The target was a bacterial NIL domain-containing protein: MKKRFYLTYPPELIKEPLIYQVGKLYKVVTNIRQSSISDKMAVVGLELEGEPGEIDKAVKFFSDKGVKVEPIELDIVE

The starting binder was an antibody Fv: VH: QVQLVQSGAEVKKPGASVKVSCKAFGYDFTSFFIHWVRQAPGQGLEWVGWILPIIDLINYAQKFQGRVTMTRDTSISTAYMELSRLRSDDTAVYYCARMTFDEEYEFIWGQGTMVTVSS VL: DIQMTQSPSSVSASVGDRVTIACRASESVNNKLNWYQQRPGKAPQLLIYAASNLHSGVPSRFSGSGSGTDFTLTINSLQPEDFATYYCQQRASTPLTFGGGTKLEIK

Folding the sequences together gives this model.
């Protein structure tokens, strides 16, 4: 299963390797689709692939750290 | 097809404000960044900022902070950029552009809106 | 803010020539650099992404190279449709910043 999210980092977490940690902790494949990052703001478009339960654990990890997680549904027909 | 259609050309006096609209067609408006980029006549490209409509999140270039406001109306799939306290060096073509959700960071551009600031 | 310096500002060349355009970032952007082509009266179009990858539909006579701070766009065997203005743009951090442009003119 693949699910896509925008992750909005609080400033104090911008330099933390959270996506790497998620890939180590859970049975998910992380794919960074895009990002908009500065020293004051980070928004990351992330795709997670794995079992639904593992994806849910990954999302909870981000949320527990204080990352705002917004699920997205993309019908990319271009 | 994905298309962005911008409002028409504007002529303004110094000190006024301008609000440019950008209506999106052919995709899920809320799920993609909308960037605003301007280009003065005969000059290069200058990034103004972006809005992410799904969460109404904005990021402005510091140069425009305090003079620019980016908004959206998701019910009509339209983004707006308003620039206040206009001066002659704000004369430019203003583009809206949708950024793709991929590693290319490709912009799909609107046709541009000429804003002329003259006394 | 990451400043992008592009050179030359203009170049005059003939059909069939090889043209090289340089772009330098004020700090490392790794490979997060795009090149755009802009024809008069038109919005810019993506040419190369991530320093060296050709965007779909871009002719193989275009190539990009470099990483870190120094980048090059090369056009081999210039064609009439290649006379345009070229911009580099870093996408490592906001504000997104562009080079000053290189206008490629027919000799």
């Amino acid at each position: 299963m693949k699910k896509r999210f925008y992750l909005t980092y609080p400033p104090e977490l911008i330099k933390e390797p959270l996506i790497y940690q998620v890939g180590k902790l859970y049975k998910v494949v992380t794919n960074i689709r895009q990002s908009s990052i500065s020293d004051k703001m980070a928004v990351v478009g992330l795709e997670l692939e794995g079992e639904p339960g593992e994806i849910d654990k990954a999302v909870k990890f981000f949320s527990d750290k204080g990352v705002k997680v917004e699920p997205i549904e993309l019908d990319i027909v271009e | 097809q994905v298309q962005l259609v911008q409002s028409g050309a504007e002529v303004k006096k110094p000190g006024a404000s301008v609000k440019v609209s950008c209506k999106a067609f052919g995709y899920d408006f809320t799920s993609f960044f909308i960037h605003w980029v301007r280009q003065a006549p005969g000059q290069g490209l200058e990034w103004v900022g972006w809005i992410l409509p799904i969460i109404d999140l904005i990021n402005y270039a510091q140069k425009f902070q305090g003079r620019v406001t980016m908004t959206r109306d998701t019910s009509i799939s339209t983004a707006y950029m308003e620039l206040s306290r206009l001066r002659s060096d704000d004369t430019a073509v203003y583009y809206c552009a949708r950024m793709t959700f991929d590693e290319e960071y490709e912009f799909i551009w609107g046709q541009g809106t000429m804003v002329t600031v003259s006394s | 803010d990451i400043q992008m310096t592009q050179s030359p500002s203009s170049v005059s060349a003939s059909v069939g020539d090889r043209v090289t355009i340089a772009c330098r970032a004020s700090e490392s952007v790794n490979n997060k650099l795009n090149w755009y082509q802009q024809r008069p009266g038109k919005a810019p179009q993506l040419l190369i992404y991530a320093a060296s990858n050709l965007h779909s539909g871009v002719p193989s006579r275009f190539s990009g190279s470099g990483s870190g701070t120094d980048f090059t766009l090369t056009i081999n065997s210039l064609q009439p449709e290649d006379f345009a203005t070229y911009y580099c743009q870093q996408r490592a951090s906001t504000p997104l910043t562009f080079g000053g442009g290189t206008k490629l003119e027919i000799k």

The site spanned the target's β-strands and the acidic tail that followed them. VH F33, W50 and F101 covered a strand surface that included target Y6, Q34, S36 and V43, while VH E103 and VL T94 made backbone hydrogen bonds with target R33 and I37. At the tail, VH F32 met target L74 and VH R98 met target E78.

Binder residues are marked VH or VL, unmarked residues belong to the target, and numbering is sequential along each chain. All structures and binding outcomes here were predicted by modelling, not measured.

## Mutant 1: VH R98→K

VH R98, in CDR-H3, formed a salt bridge with target E78. Computationally, the binder carrying VH R98→K bound comparably to the starting design. Lysine kept the salt bridge, suggesting that either positive side chain could serve. The substitution was not carried forward.

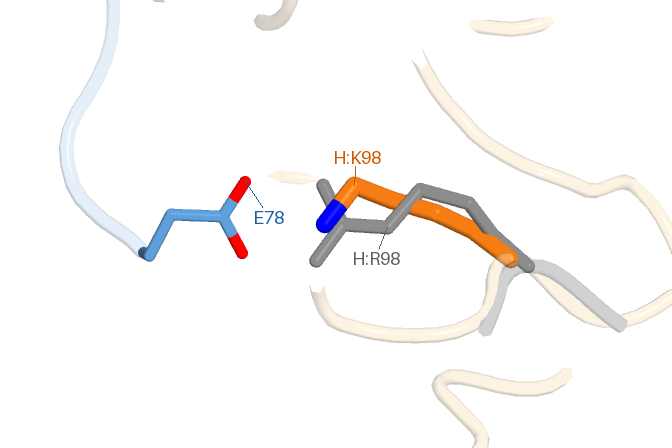
VH R98→K beside target E78, with the old side chain in gray, the new one in orange and the target in blue. The close-ups each come from a single predicted structure, whose polar contacts are dashed; the description keeps to bonds found in a majority of the models.

## Mutant 2: VH L52→V and VH R98→T

This pair shortened VH L52, which rested against Y6 from CDR-H2, and removed the charge that VH R98 offered to E78. The predicted effect on binding was strongly negative relative to the starting design. The complex could not be modelled reliably, and the loss could not be assigned to either substitution alone.

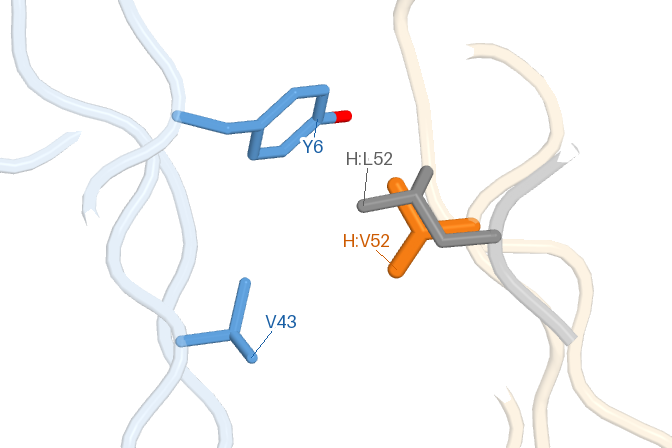
VH L52→V with target Y6 and V43.

## Mutant 3: VH L52→W

Here the leucine against Y6 became a much larger tryptophan. VH L52→W was predicted to weaken binding greatly compared with the starting design. No dependable binding geometry emerged, though one possibility is that the space beside Y6 was too tight for an indole ring.

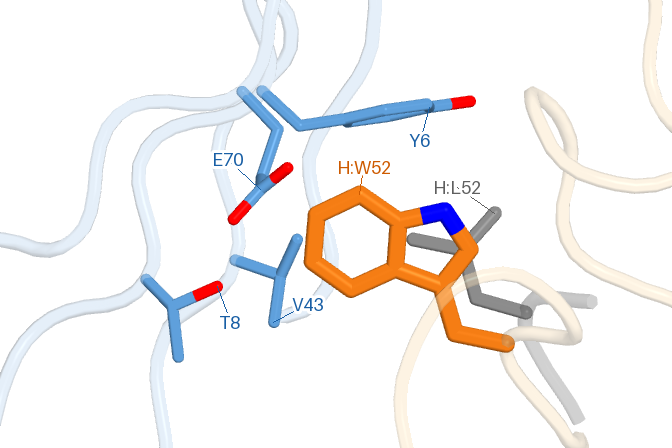
VH L52→W with target Y6, T8, V43 and E70.

## Mutant 4: VL T94→E

VL T94, in CDR-L3, held I37 through a hydrogen bond between their backbones. The VL T94→E mutant was expected to bind the target more avidly than the starting design, and it became the best design so far.

Glutamate preserved the backbone bond, and it also lay against S36 and hydrogen-bonded to it. A carboxylate is a good partner for a serine hydroxyl, and this addition probably outweighed the loss of contact between VH F101 and Q34.

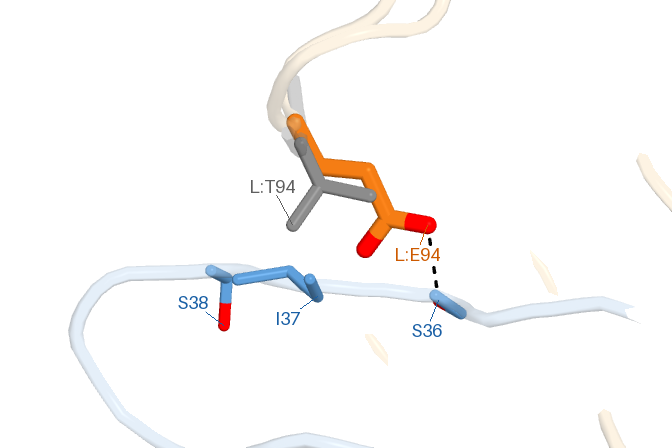
VL T94→E with target S36, I37 and S38.

## Mutant 5: VH F101→H

The ring of VH F101, in CDR-H3, nestled among R4, Y6, R33, G45 and I72. After VH F101→H, the modelled interface was far less stable than that of the best design so far. The binder's placement was uncertain, but a smaller, more polar ring may have been a poor match for the nonpolar surfaces these residues presented.

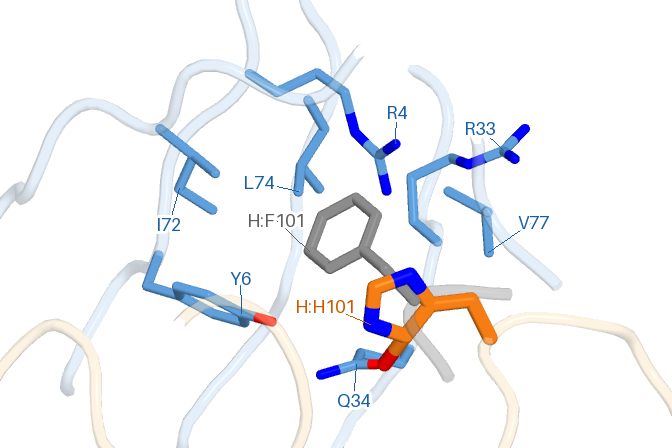
VH F101→H with target R4, Y6, R33, Q34, I72, L74 and V77.

## Mutant 6: VL H55→D

VL H55, in CDR-L2, had no consistent contact with the target. All told, the VL H55→D mutant was predicted to bind much more weakly than the best design so far. It gave no trustworthy model of the complex, and the contacts did not explain the result.

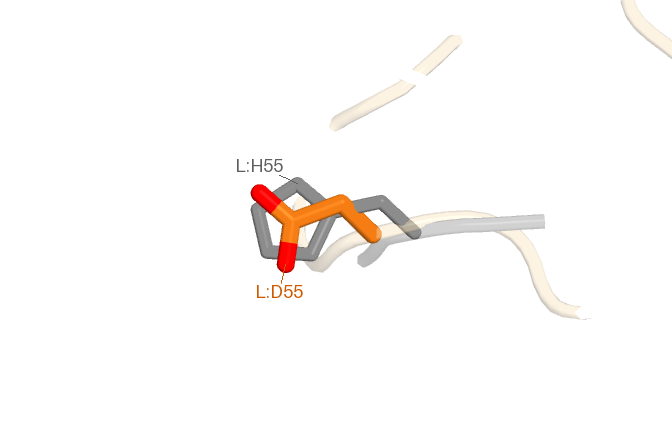
VL H55→D, with no target residue near enough to be drawn.

## Mutant 7: VH F101→G

Glycine removed the whole side chain that had sat among R4, Y6, R33, G45 and I72. Computationally, the binder carrying VH F101→G bound very unfavorably compared with the best design so far. Its position on the target could not be settled. Losing the ring probably left a gap, and glycine may also have loosened CDR-H3.

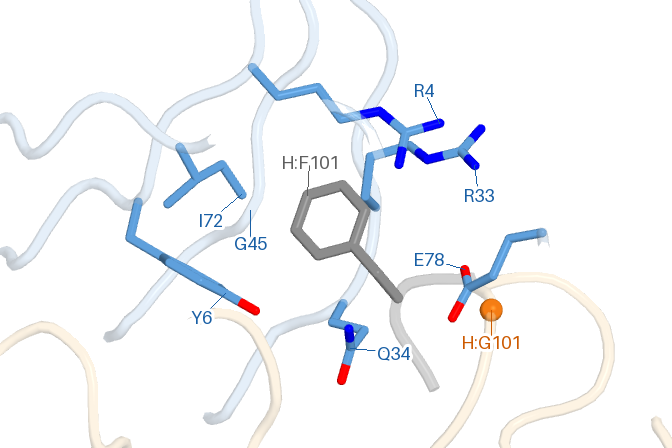
VH F101→G with target R4, Y6, R33, Q34, G45, I72 and E78.

## Mutant 8: VH R98→W

This substitution put a bulky, neutral ring in place of the arginine paired with E78. Its computed effect on binding was sharply negative against the best design so far, and no reliable structure resulted. Since lysine had been tolerated, the position plausibly needed a slender, positively charged side chain.

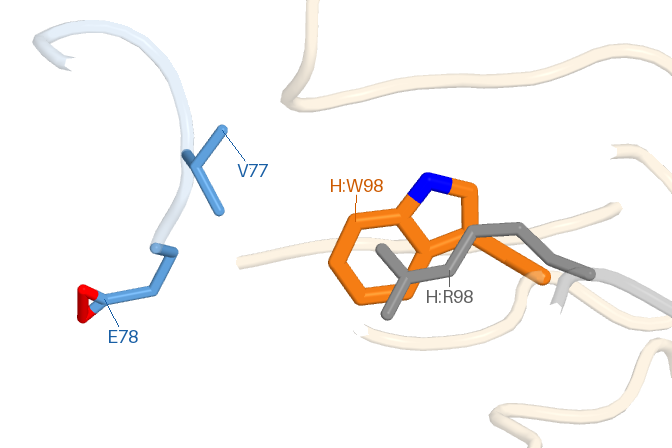
VH R98→W with target V77 and E78.

## Mutant 9: VH N59→D

VH N59, in CDR-H2, leaned on M41, and aspartate offered nearly the same shape with a negative charge. VH N59→D was predicted to weaken binding severely relative to the best design so far.

The M41 contact survived, but VH W50 lost its hydrogen bond to S36. A charge beside a nonpolar methionine may have been costly to shield from water, and may have disturbed the neighboring contacts.

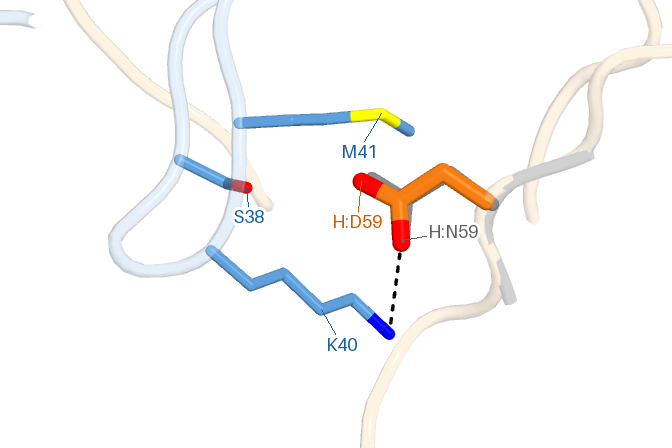
VH N59→D with target S38, K40 and M41.

## Mutant 10: VH F101→D

Aspartate placed a negative charge where the phenyl ring had touched R4, Y6, R33, G45 and I72. The VH F101→D mutant was expected to bind less avidly than the best design so far, a milder loss than with histidine or glycine.

Aspartate formed salt bridges with R4 and R33, along with hydrogen bonds and close contacts to R33 and Q34. VH I54 reached Y6 and VH L57 reached V43, but hydrogen bonds vanished from VH W50 to S36, VH E103 to R33 and VH Y105 to the S35 backbone. Charge pairing apparently repaid only part of what the ring had supplied.

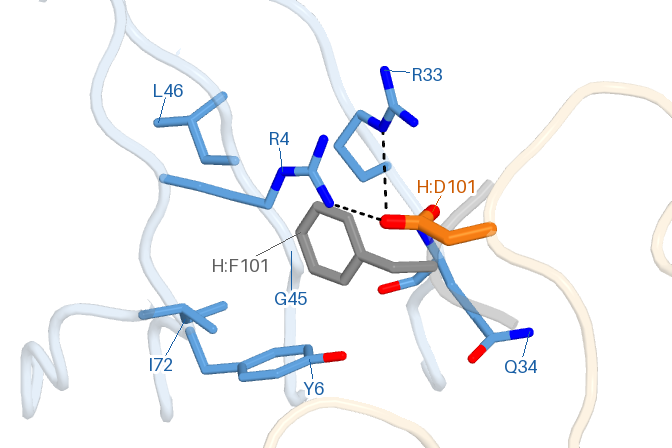
VH F101→D with target R4, Y6, R33, Q34, G45, L46 and I72.

## Mutant 11: VH D28→R

VH D28, in CDR-H1, only grazed E73 in the target's tail. After VH D28→R, the interface was predicted to be far more stable than that of the best design so far, and the substitution was carried forward alongside VL T94→E.

Arginine lay along E73 and D75, hydrogen-bonded to the E73 backbone and formed a salt bridge with D75. The gain could have come from these contacts, from removing a negative charge beside an acidic stretch, or from both.

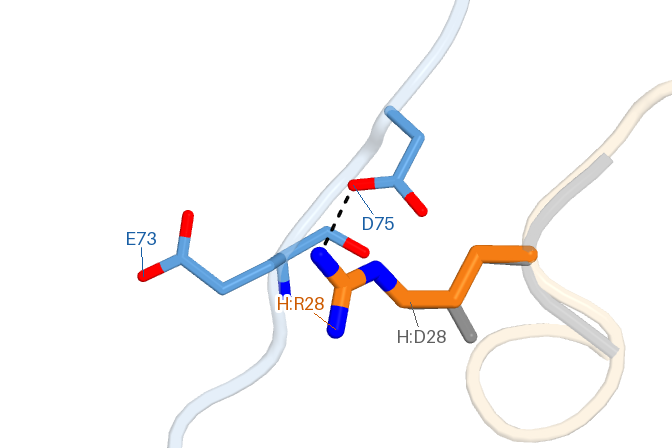
VH D28→R with target E73 and D75.

## Mutant 12: VH M99→L and VL S93→I

Both old residues made only glancing contact, VH M99 in CDR-H3 with Q34 and VL S93 in CDR-L3 with I37. All told, the double mutant was computed to bind more strongly than the best design so far, and both substitutions were kept.

The new contacts were also faint: leucine brushed Q34, and isoleucine brushed I37 and S38. VH F33 gained contact with S36, while VH T100 lost its backbone hydrogen bond to Q34, and VH Y105 lost its Q34 contact and its bond to the S35 backbone. These shifts did not clearly explain the gain, and neither substitution could be credited alone.

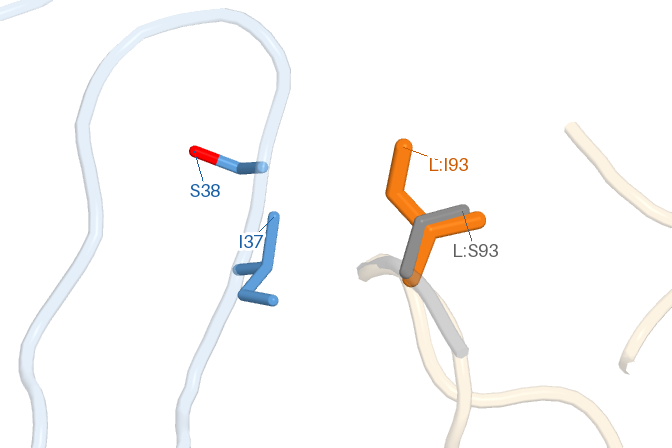
VL S93→I with target I37 and S38.

## Mutant 13: VH R28→N

In the updated design, VH R28 touched E73 and bonded to its backbone, although the D75 salt bridge no longer appeared. Computationally, the binder carrying VH R28→N bound about as well as the best design so far, so arginine stayed.

Asparagine retained the hydrogen bond to the E73 backbone. This suggested that a positive charge was dispensable, and that a hydrogen-bond donor without a negative charge was enough.

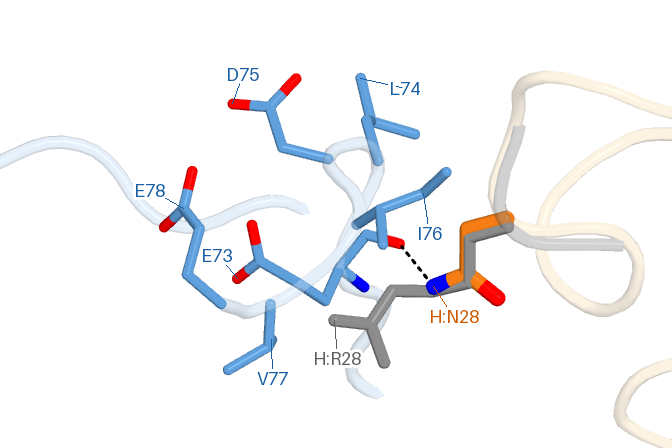
VH R28→N with target residues E73 through E78.

## Mutant 14: VH F29→Y and VH F101→I

VH F29, in CDR-H1, made no lasting target contact, whereas VH F101 now touched R4, Y6, R33, Q34, G45, I72 and L74. The predicted effect of the pair on binding was strongly negative compared with the best design so far.

Tyrosine likewise found no steady partner, and isoleucine reached only Q34 and I72. VL I93 settled against S38, but VH R28 lost its bond to the E73 backbone. A branched side chain probably could not cover the ring's footprint, although VH F29→Y may have contributed to the loss.

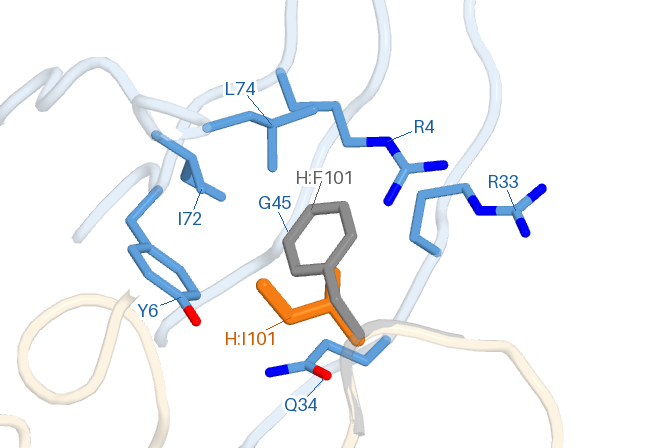
VH F101→I with target R4, Y6, R33, Q34, G45, I72 and L74.

## Mutant 15: VL E94→G

VL E94 touched and hydrogen-bonded to S36 while its backbone paired with I37. VL E94→G was predicted to make binding much weaker than in the best design so far.

Glycine kept only the backbone bond. VH F33 shifted from S36 to Q34, and VH Y105 regained its Q34 contact and its bond to the S35 backbone. Together with glutamate's advantage over threonine, this pointed to the side chain's hold on S36 as the valuable feature.

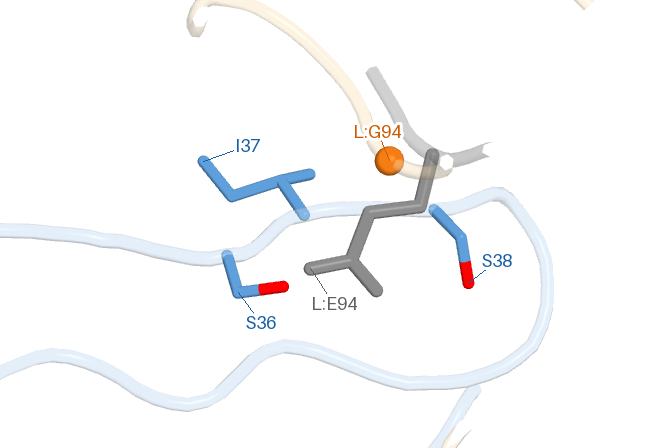
VL E94→G with target S36, I37 and S38.

## Mutant 16: VH S31→I

VH S31, in CDR-H1, hydrogen-bonded to Y6 through its own backbone and also bonded to the backbone of E73. The VH S31→I mutant was expected to bind less avidly than the best design so far.

Isoleucine kept the Y6 bond and pressed against I72, but the E73 bond disappeared, as did the contact between VH F32 and L74. A small polar residue seemed to suit the start of the tail better than added nonpolar bulk.

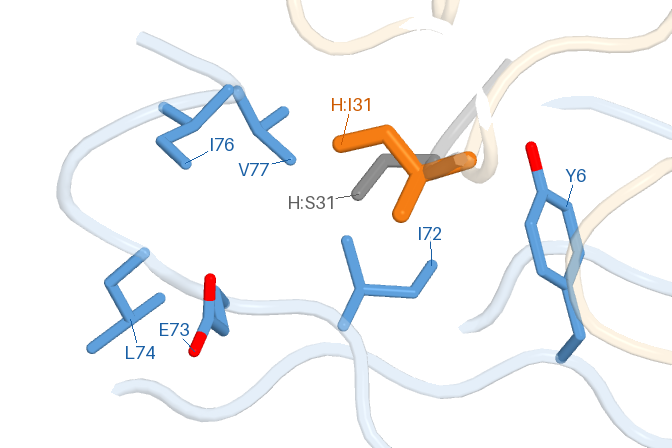
VH S31→I with target Y6, I72, E73, L74, I76 and V77.

## Mutant 17: VH R28→Y and VH L57→W

Aromatic residues replaced VH R28, which touched E73 and bonded to its backbone, and VH L57 in CDR-H2, which rested on M41. After these substitutions, the modelled interface was far less stable than that of the best design so far.

Tyrosine lay across E73, L74 and D75 without the hydrogen bond. Tryptophan met T8 and V43 instead of M41, and VH N59 lost M41 too. Giving up the E73 bond or the M41 contacts could have been responsible, but the effects could not be separated.

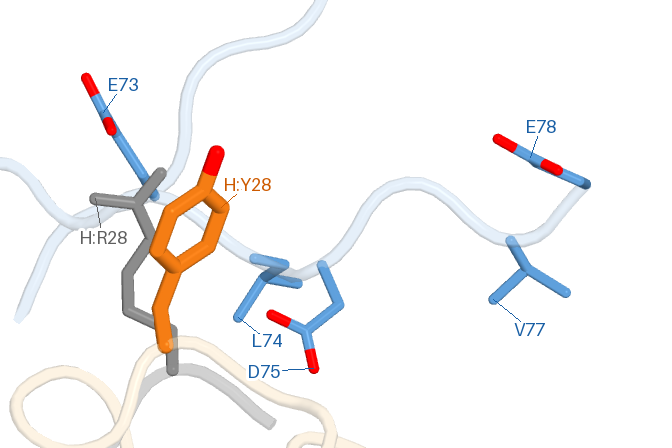
VH R28→Y with target E73, L74, D75, V77 and E78.

## The resulting design

The best design overall carried VH D28→R, VH M99→L, VL S93→I and VL T94→E. It was predicted to bind far better than the start, and its interface was modelled with confidence.

Its sequence was: VH: QVQLVQSGAEVKKPGASVKVSCKAFGYRFTSFFIHWVRQAPGQGLEWVGWILPIIDLINYAQKFQGRVTMTRDTSISTAYMELSRLRSDDTAVYYCARLTFDEEYEFIWGQGTMVTVSS VL: DIQMTQSPSSVSASVGDRVTIACRASESVNNKLNWYQQRPGKAPQLLIYAASNLHSGVPSRFSGSGSGTDFTLTINSLQPEDFATYYCQQRAIEPLTFGGGTKLEIK

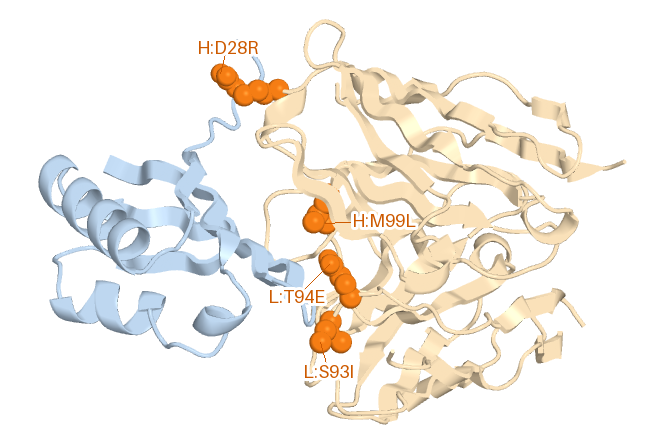
The whole final complex, with the target in pale blue, the binder in pale orange and the side chains that differ from the start as orange spheres.

## What the predictions favored

On the strands, the predictions favored phenylalanine at VH 101, spread between target R4, Y6, R33 and I72. Histidine, glycine and even a salt-bridging aspartate fell short. They also favored glutamate at VL 94, engaging S36 while its backbone paired with I37. Around these positions, VH F33 and W50 supplied aromatic contacts that were never varied, and VH L52 offered a medium-sized nonpolar side chain to Y6. VH L99 and VL I93 were supported only as a pair.

Along the acidic tail, the predictions favored a hydrogen-bond donor such as arginine or asparagine at VH 28, a small polar serine at VH 31, and arginine or lysine at VH 98 to meet E78.

They argued against aspartate at VH 28, VH 59 and VL 55, tryptophan at VH 52 and VH 98, isoleucine at VH 31 and glycine at VL 94. New contacts alone did not ensure better predicted binding, so each is best weighed against the packing and hydrogen bonds it displaces.